The target was the DUF7344 domain-containing protein from Halohasta.

Target sequence: MSNSHPPTQTDASTLLTDTIRRRICSILTDPDPPVSERDLAGELAARCLDTPANEITPDQRQQQLIQLHHHQLPKLADYGLVTYDQSMRTVSITDAGREALAAVSDGQQNPRAAVTVTN

Starting minibinder sequence: PLTEDELFDKGMDEMDKIFNEKKAEYKELLAGEDVADSDIYDITYNANQPEYKKLIAEFVAALNA

Predicted structure:
Amino acid sequence: MSNSHPPTQTDASTLLTDTIRRRICSILTDPDPPVSERDLAGELAARCLDTPANEITPDQRQQQLIQLHHHQLPKLADYGLVTYDQSMRTVSITDAGREALAAVSDGQQNPRAAVTVTN
Amino acid sequence: PLTEDELFDKGMDEMDKIFNEKKAEYKELLAGEDVADSDIYDITYNANQPEYKKLIAEFVAALNA
């Protein structure tokens, strides 16, 4: 179904097909904004390692913090899905980010079931 | 003695310094290439993995000192 509406929504949803970026946005929907980058790093590490947040080691948090600070958050902010204040080291999800996450989350009802993890 | 939070902040400042130096190097090296600015950012992040591992190890050592 081709429409003349802006392509920004489609591009934003494509960005969240990445598991890490989807987890980042999911974490940001629960707490009151703005969320500290350090807290986000700990929660992301917990989700990625399937480990309680209070058991995340300093090096595990630092690994996620590097990825957020130098890679994922700048990318998400560039597409308008989050507001990333690098000087204050805080992050807030935008309305566009919430909409993009909801669109990808519809995927569990989506017949994407033909796409399986084979590798 | 520095707290865990102060060591995190110091570690981040050091990582920013290293990242920005490498990004400037790649931006100059790839100036004649058809490479978008956002791709230089991705390339720099991926190339910095050895430095990130060193910084993390130093950070953990400082916490345990």
């Amino acid at each position: 179904m081709s429409n003349s509406h802006p392509p920004t929504q489609t591009d934003a949803s494509t960005l969240l097909t990445d598991t890490i970026r989807r987890r980042i946005c999911s974490i940001l929907t629960d707490p009151d904004p703005p969320v500290s980058e350090r807290d986000l790093a700990g929660e992301l590490a917990a989700r990625c390692l399937d480990t309680p947040a209070n058991e995340i080691t300093p090096d595990q948090r630092q690994q996620q913090l590097i990825q957020l600070h130098h890679h994922q958050l700048p990318k998400l902010a560039d597409y308008g899905l989050v507001t990333y204040d690098q000087s204050m080291r805080t992050v807030s999800i935008t309305d566009a980010g919430r909409e993009a996450l909801a669109a990808v989350s519809d995927g569990q009802q989506n017949p994407r079931a033909a796409v399986t993890v084979t590798n | 003695p520095l707290t865990e939070d102060e060591l995190f902040d110091k570690g981040m400042d050091e990582m920013d310094k290293i990242f920005n130096e490498k990004k400037a190097e790649y931006k100059e090296l790839l100036a004649g290439e058809d490479v978008a600015d956002s791709d230089i950012y991705d390339i720099t992040y991926n190339a910095n993995q050895p430095e990130y591992k060193k910084l993390i190890a130093e950070f953990v050592a400082a916490l345990n000192a």

All structures and binding effects described here are model predictions, and experiments might show otherwise.

The first variant carried K17→A in the binder's first helix, and its predicted effect was neutral. Neither lysine nor alanine made steady contact with the target, which probably explains the indifference. The starting design remained the reference, the best design so far and the basis for the next variant.

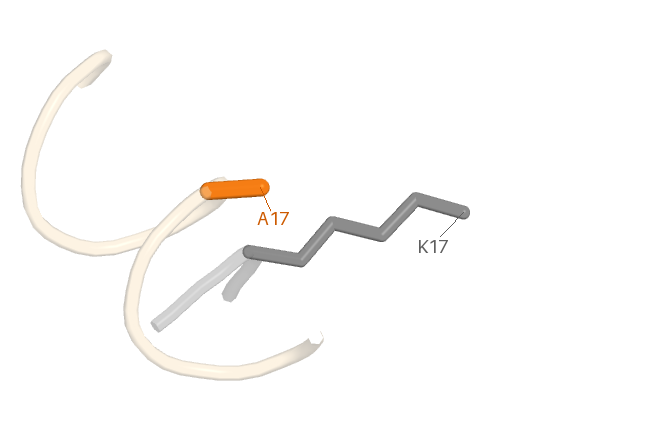
K17→A, with the old side chain in gray and the new in orange; target residues, blue in the close-ups, are too distant to appear here. Throughout, dashed lines are the polar contacts of just the one model drawn; a bond that most other predictions lack is treated as absent in the text.

With M12→N, also in the first helix, the modelled interaction got weaker. Methionine had packed against target L65, H69 and R89, whereas asparagine reached only H69. Binder Y52 also lost its hydrogen bond to target H70, although binder E4 gained a salt bridge to target R38. A short polar side chain appeared unable to cover the surface that the long, flexible methionine had filled.

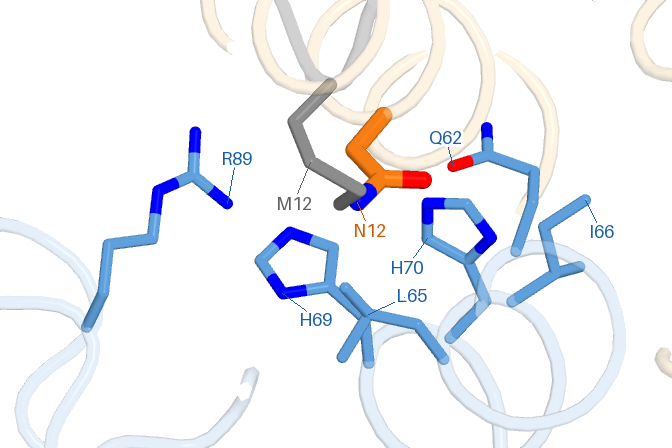
M12→N among target L65, H69, H70 and R89.

F19→L, further along that helix, was predicted to be very harmful. Phenylalanine had rested against target H70, and with leucine the binder had no reliable placement. Leucine is also hydrophobic, so the size or flat face of the ring may have been what mattered.

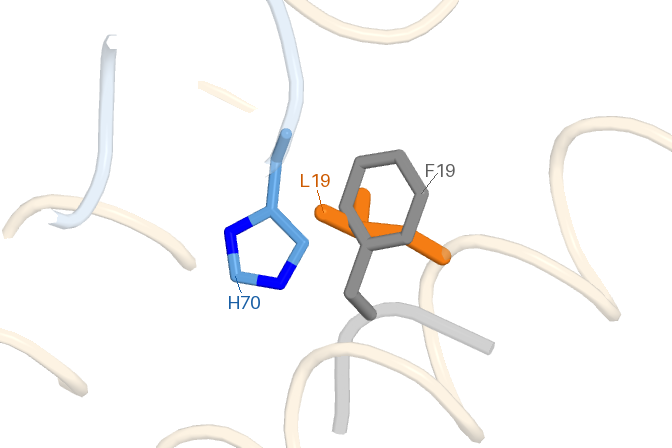
F19→L beside target H70.

The pair F19→H and Y45→W had a strongly negative predicted effect. In the reference, F19 lay against target H70, while Y45, in the second helix, packed on target I66, Q67 and H71. Both replacements were aromatic, yet the complex could not be modelled with confidence. Either the more polar histidine or the bulkier tryptophan could have been responsible.

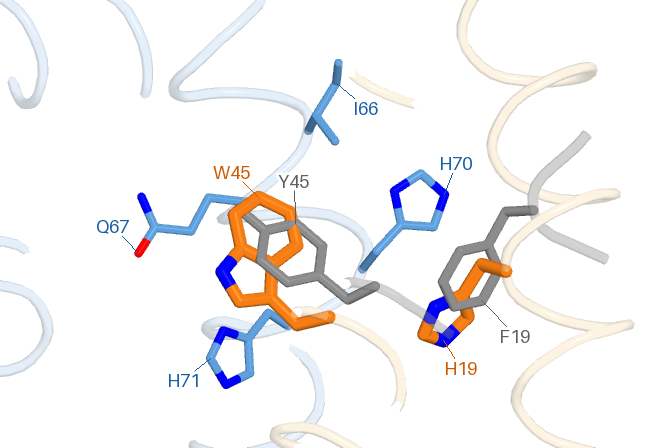
F19→H and Y45→W near target I66, Q67, H70 and H71.

The modelled interaction became weaker when D16→N was combined with I56→V. Binder D16 had hydrogen-bonded to target H69 and H70, and I56 had packed against target D59, Q62, Q63 and I66. One substitution removed a charge and the other a methyl group, but the variant's position on the target was uncertain and their effects could not be separated.

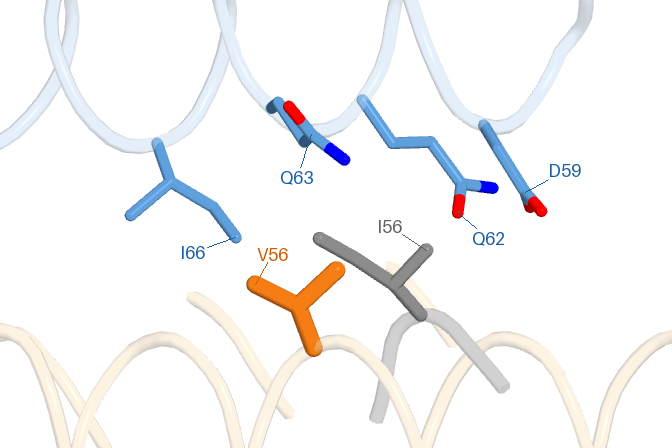
I56→V with target D59, Q62, Q63 and I66.

F59→Y, in the second helix, was predicted to be helpful. Tyrosine kept phenylalanine's packing on target P58 and Q62, extended it to target D59 and formed a hydrogen bond to target R61. Neighbouring contacts rearranged, with binder D5 replacing E4 as the salt-bridge partner of R61. The added hydroxyl probably supplied a polar attachment without sacrificing the ring's packing. This variant became the reference.

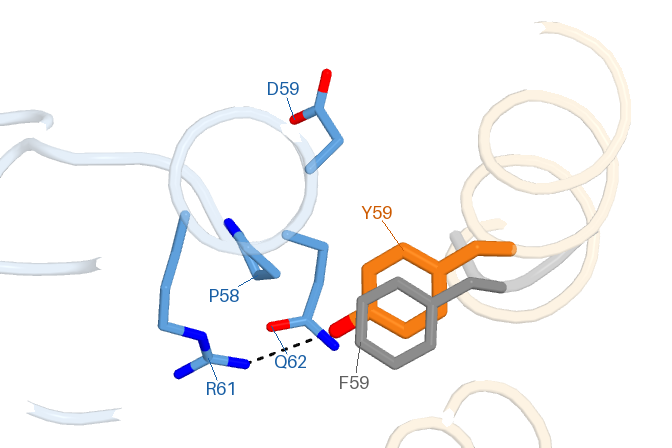
F59→Y with target P58, D59, R61 and Q62.

For L63→V, near the end of the same helix, the predicted effect was negative. Leucine had packed against target P58, but valine made no lasting contact, and the hydrogen bond from binder Y59 to target R61 disappeared. The shorter side chain presumably could not reach the proline and hold this end of the helix in place.

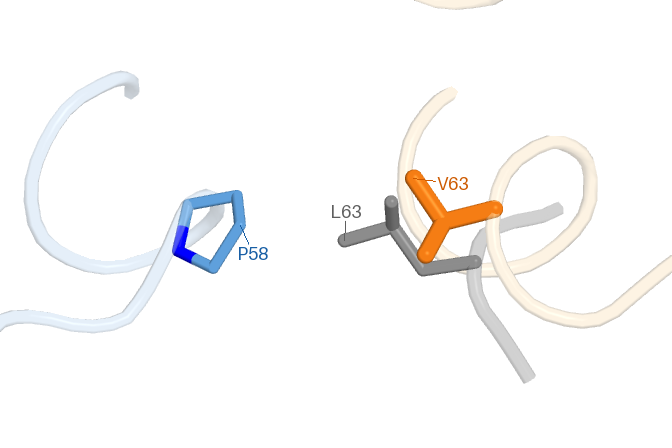
L63→V beside target P58.

Introducing M15→Y and S38→I together made the modelled interaction stronger. In the first helix, M15 had only grazed target H70, whereas tyrosine hydrogen-bonded to target Q62 and packed on I66. In the binder's loop, S38 had packed against and hydrogen-bonded to target Y79, while isoleucine had no steady partner. The binder shifted on the target, and its M12 regained contact with target L65 and R89. The new tyrosine contacts offered a plausible explanation, although neither substitution was tested alone. Both were carried into the new reference.

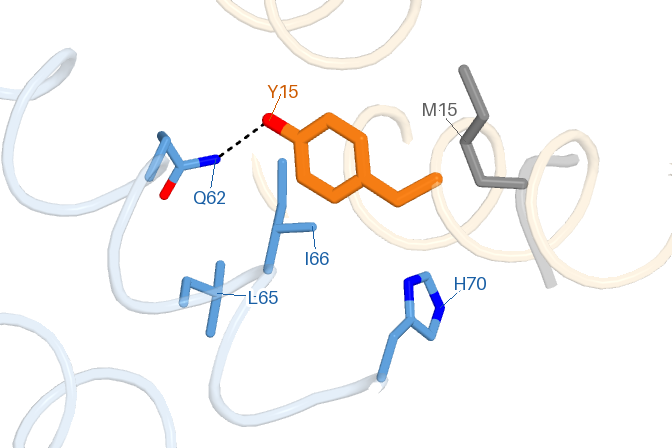
M15→Y with target Q62, L65, I66 and H70.

Y15→F had a large negative predicted effect. The ring still packed on target I66, but without the hydroxyl it could not hydrogen-bond to target Q62. Binder M12 also lost contact with target R89, and binder Y59 lost its bond to target R61; a salt bridge gained between binder D42 and target K75 did not compensate. The hydroxyl therefore seemed to help position the wider interface.

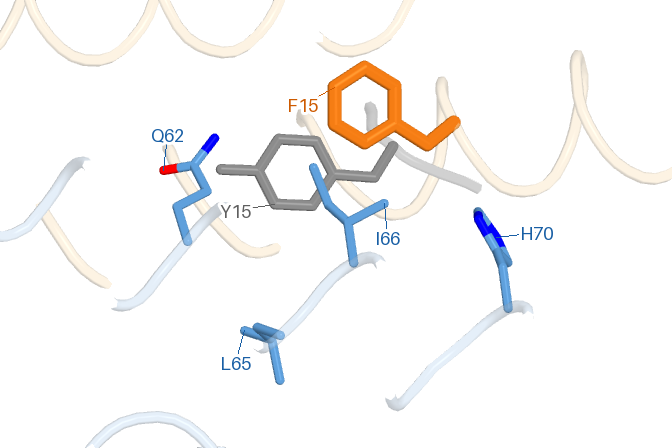
Y15→F with target Q62, L65, I66 and H70.

I56→R was predicted to be harmless, though of no clear benefit. Arginine preserved isoleucine's packing on target Q62, Q63 and I66 and replaced the packing on target D59 with a salt bridge. Its long aliphatic stem may have stood in for isoleucine, with the exposed ion pair adding little. The reference kept I56.

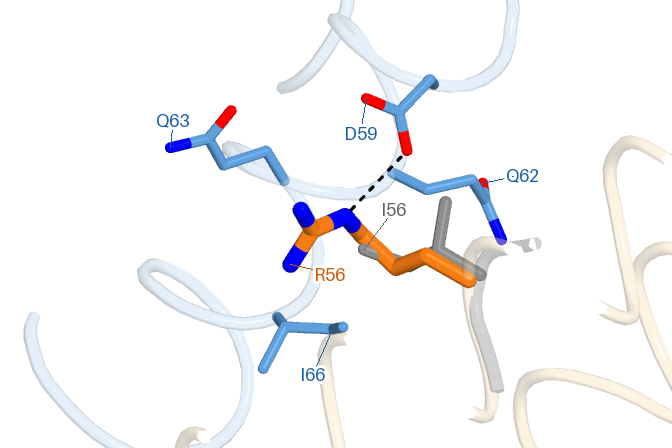
I56→R with target D59, Q62, Q63 and I66.

The modelled interaction was much weaker with Y52→R and I56→A, both in the second helix. Y52 had packed on target I66 and H70 and hydrogen-bonded to the latter, while I56 had covered the adjoining surface from target D59 to I66. No dependable binding arrangement emerged. Losing a ring and a bulky aliphatic group together probably stripped too much packing from around I66, but the share of each was unknown.

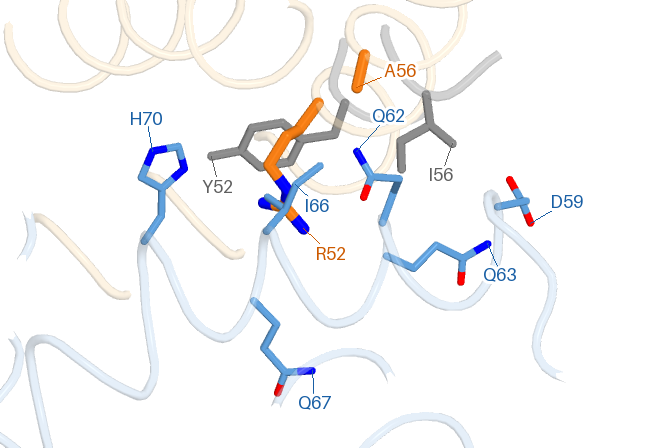
Y52→R and I56→A, overlaid on the reference's pose, with target D59, Q62, Q63, I66 and H70.

In the binder's loop, I38→Y left the modelled interaction essentially unchanged. Neither residue engaged the target steadily, so the larger side chain apparently had nothing to add. Isoleucine was retained.

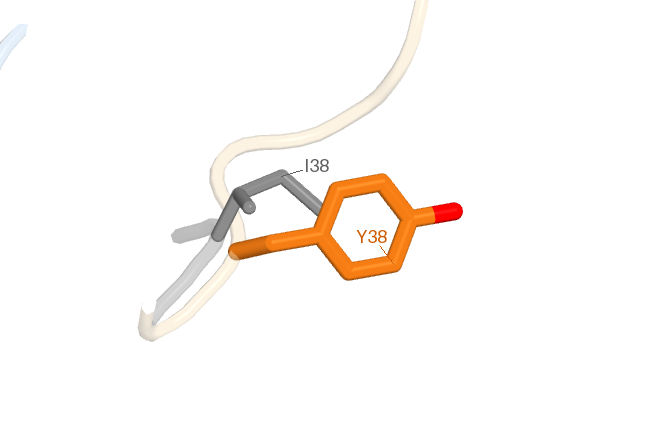
I38→Y, with no target residue near enough to be drawn.

Together, Y15→N and Y52→H were predicted to be highly harmful. Both tyrosines had packed on target I66, with Y15 hydrogen-bonding to target Q62 and Y52 to target H70. The replacements can also form hydrogen bonds, but they are shorter and offer less nonpolar surface, which may be why the binder could not be placed reliably. The loss could not be assigned to either one.

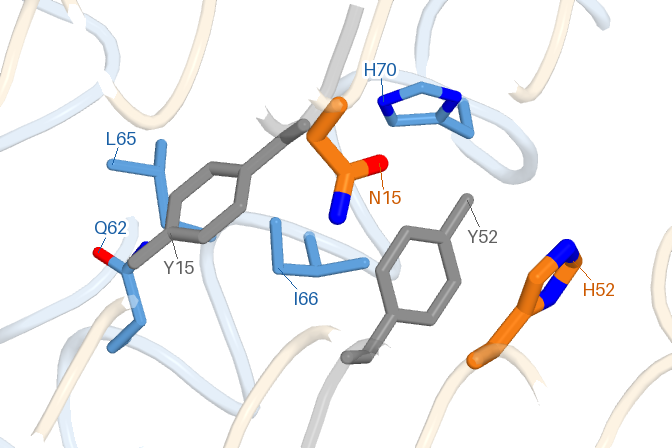
Y15→N and Y52→H with target Q62, L65, I66 and H70.

The predicted effect of Y45→E was strongly negative. The tyrosine had lain across target I66, Q67 and H71, and with glutamate the modelled complex was no longer well defined. A flexible, charged side chain was probably a poor replacement for a broad ring on this partly nonpolar patch.

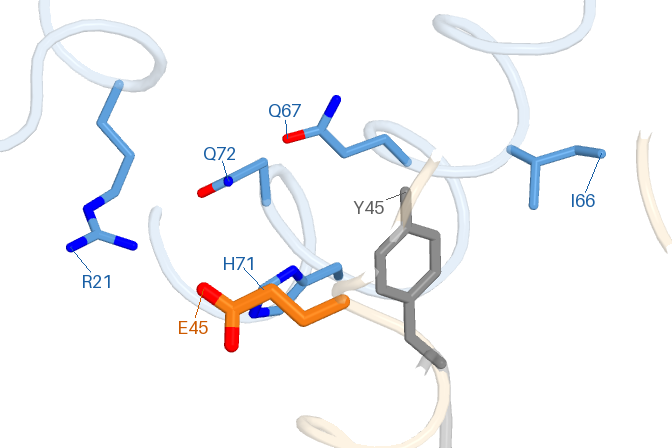
Y45→E, overlaid on the reference's pose, with target R21, I66, Q67, H71 and Q72.

A variant bearing F19→S and D42→I gave a far weaker modelled interaction. F19 had packed on target H70, and D42, in the second helix, had both packed against and hydrogen-bonded to target H71. The new contacts were too uncertain to interpret. Given the result with F19→L, removal of the ring might have been enough, so little could be concluded about isoleucine at position 42.

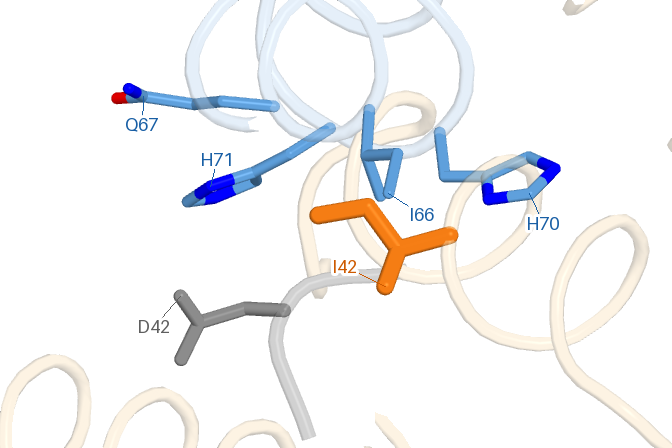
D42→I, overlaid on the reference's pose, with target I66, Q67, H70 and H71.

Y41→D combined with Y59→F was predicted to be harmful. At position 41 in the second helix, tyrosine had packed on target P74, whereas aspartate touched target H71 instead. Binder F59 still met target Q62 but lacked the hydrogen bond to R61, and binder Y52 no longer packed on target H70. Reversing the helpful F59→Y probably contributed, leaving the cost of Y41→D unresolved.

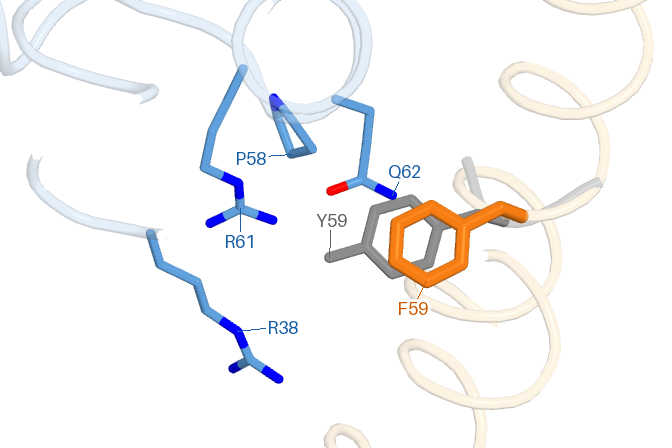
Y59→F with target R38, P58, R61 and Q62.

With F8→Q and V35→T, the predicted effect was large and negative. In the first helix, F8 had packed against target R38, R61, Q62 and L65. Glutamine hydrogen-bonded to R38 and Q62 but packed only on R38 and L65, and binder Y59 lost its bond to target R61. Binder position 35, in the loop, had no steady contact before or after. Loss of the ring was thus the likelier cause, although an effect on the loop could not be excluded.

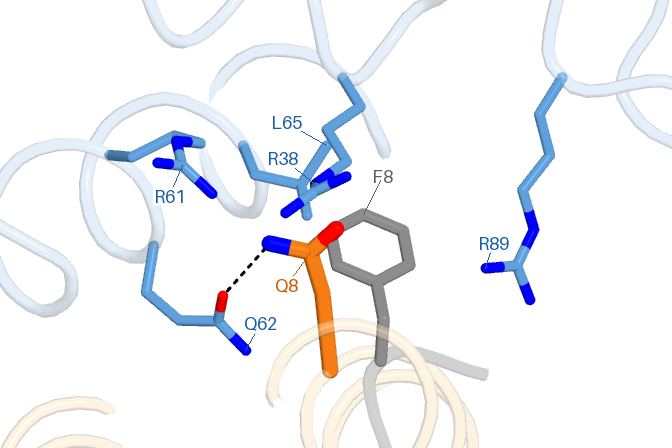
F8→Q with target R38, R61, Q62, L65 and R89.

The modelled interaction weakened greatly on introducing D39→N and Y59→M. D39, in the binder's loop, had formed a salt bridge with target K75, while Y59 had hydrogen-bonded to target R61 and packed on Q62. Asparagine lacks the charge, and methionine both the ring and the hydroxyl. The binder had no trustworthy placement, and either loss, or both, could have accounted for this.

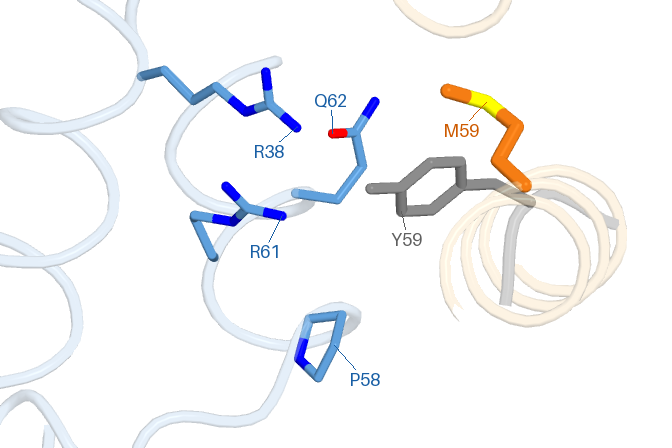
Y59→M with target R38, P58, R61 and Q62.

D42→A had a positive predicted effect. Alanine retained the packing on target H71 while giving up aspartate's hydrogen bond to it, so the contacts alone did not explain the gain. Alanine favors helices and avoids the cost of stripping water from a carboxylate, and either property may have helped. The variant became the reference.

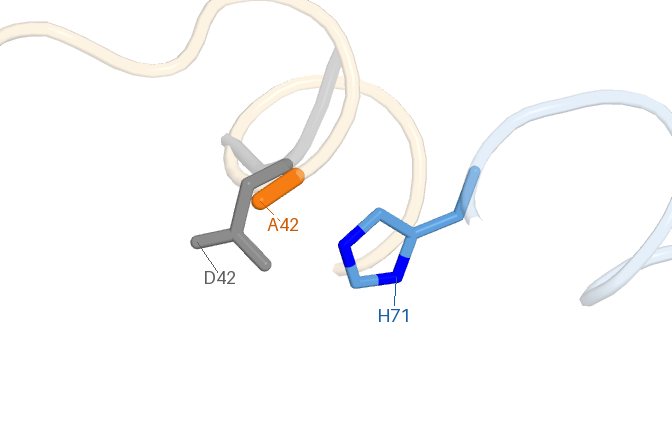
D42→A beside target H71.

This last reference was the best design overall. It carried M15→Y, S38→I, D42→A and F59→Y, and was predicted to bind far more strongly than the starting design, through a confidently modelled interface.

Final sequence: PLTEDELFDKGMDEYDKIFNEKKAEYKELLAGEDVADIDIYAITYNANQPEYKKLIAEYVAALNA

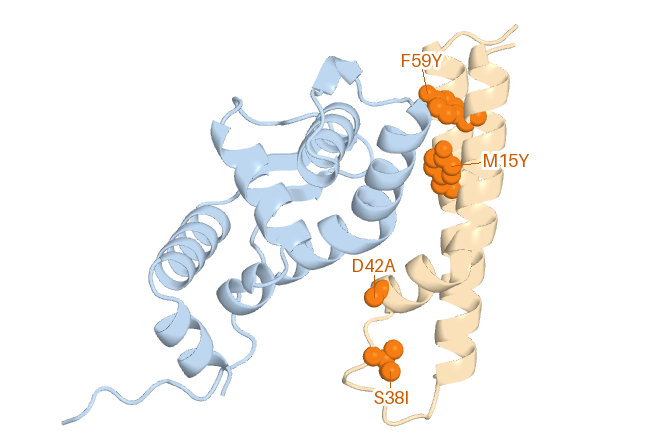
The final complex, with the target in pale blue, the binder in pale orange and the side chains that differ from the start as orange spheres.

Overall, the predictions favored large, mostly aromatic side chains along the target surface from P58 to H71. The clearest preferences in the binder were for F19 against target H70, Y45 across target I66, Q67 and H71, and tyrosines at 15 and 59, whose hydroxyls could reach target Q62 and R61. Methionine at 12 and leucine at 63 did better than shorter replacements. Binder F8, Y41 and Y52 also appeared worth keeping, though they were changed only in pairs. Position 56 accepted isoleucine or arginine, both able to pack on target Q62, Q63 and I66, and position 42 favored alanine over aspartate beside target H71.

Around this packing, the final model paired binder D5, D9 and D39 with target R38, R89 and K75, and binder D16 with target H69 and H70, although none of these aspartates was tested alone. Binder positions 17 and 38 tolerated the single substitutions tried. The predictions argued chiefly against shortening the packing residues, exchanging the rings for smaller or charged groups, and removing the hydroxyls of Y15 and Y59.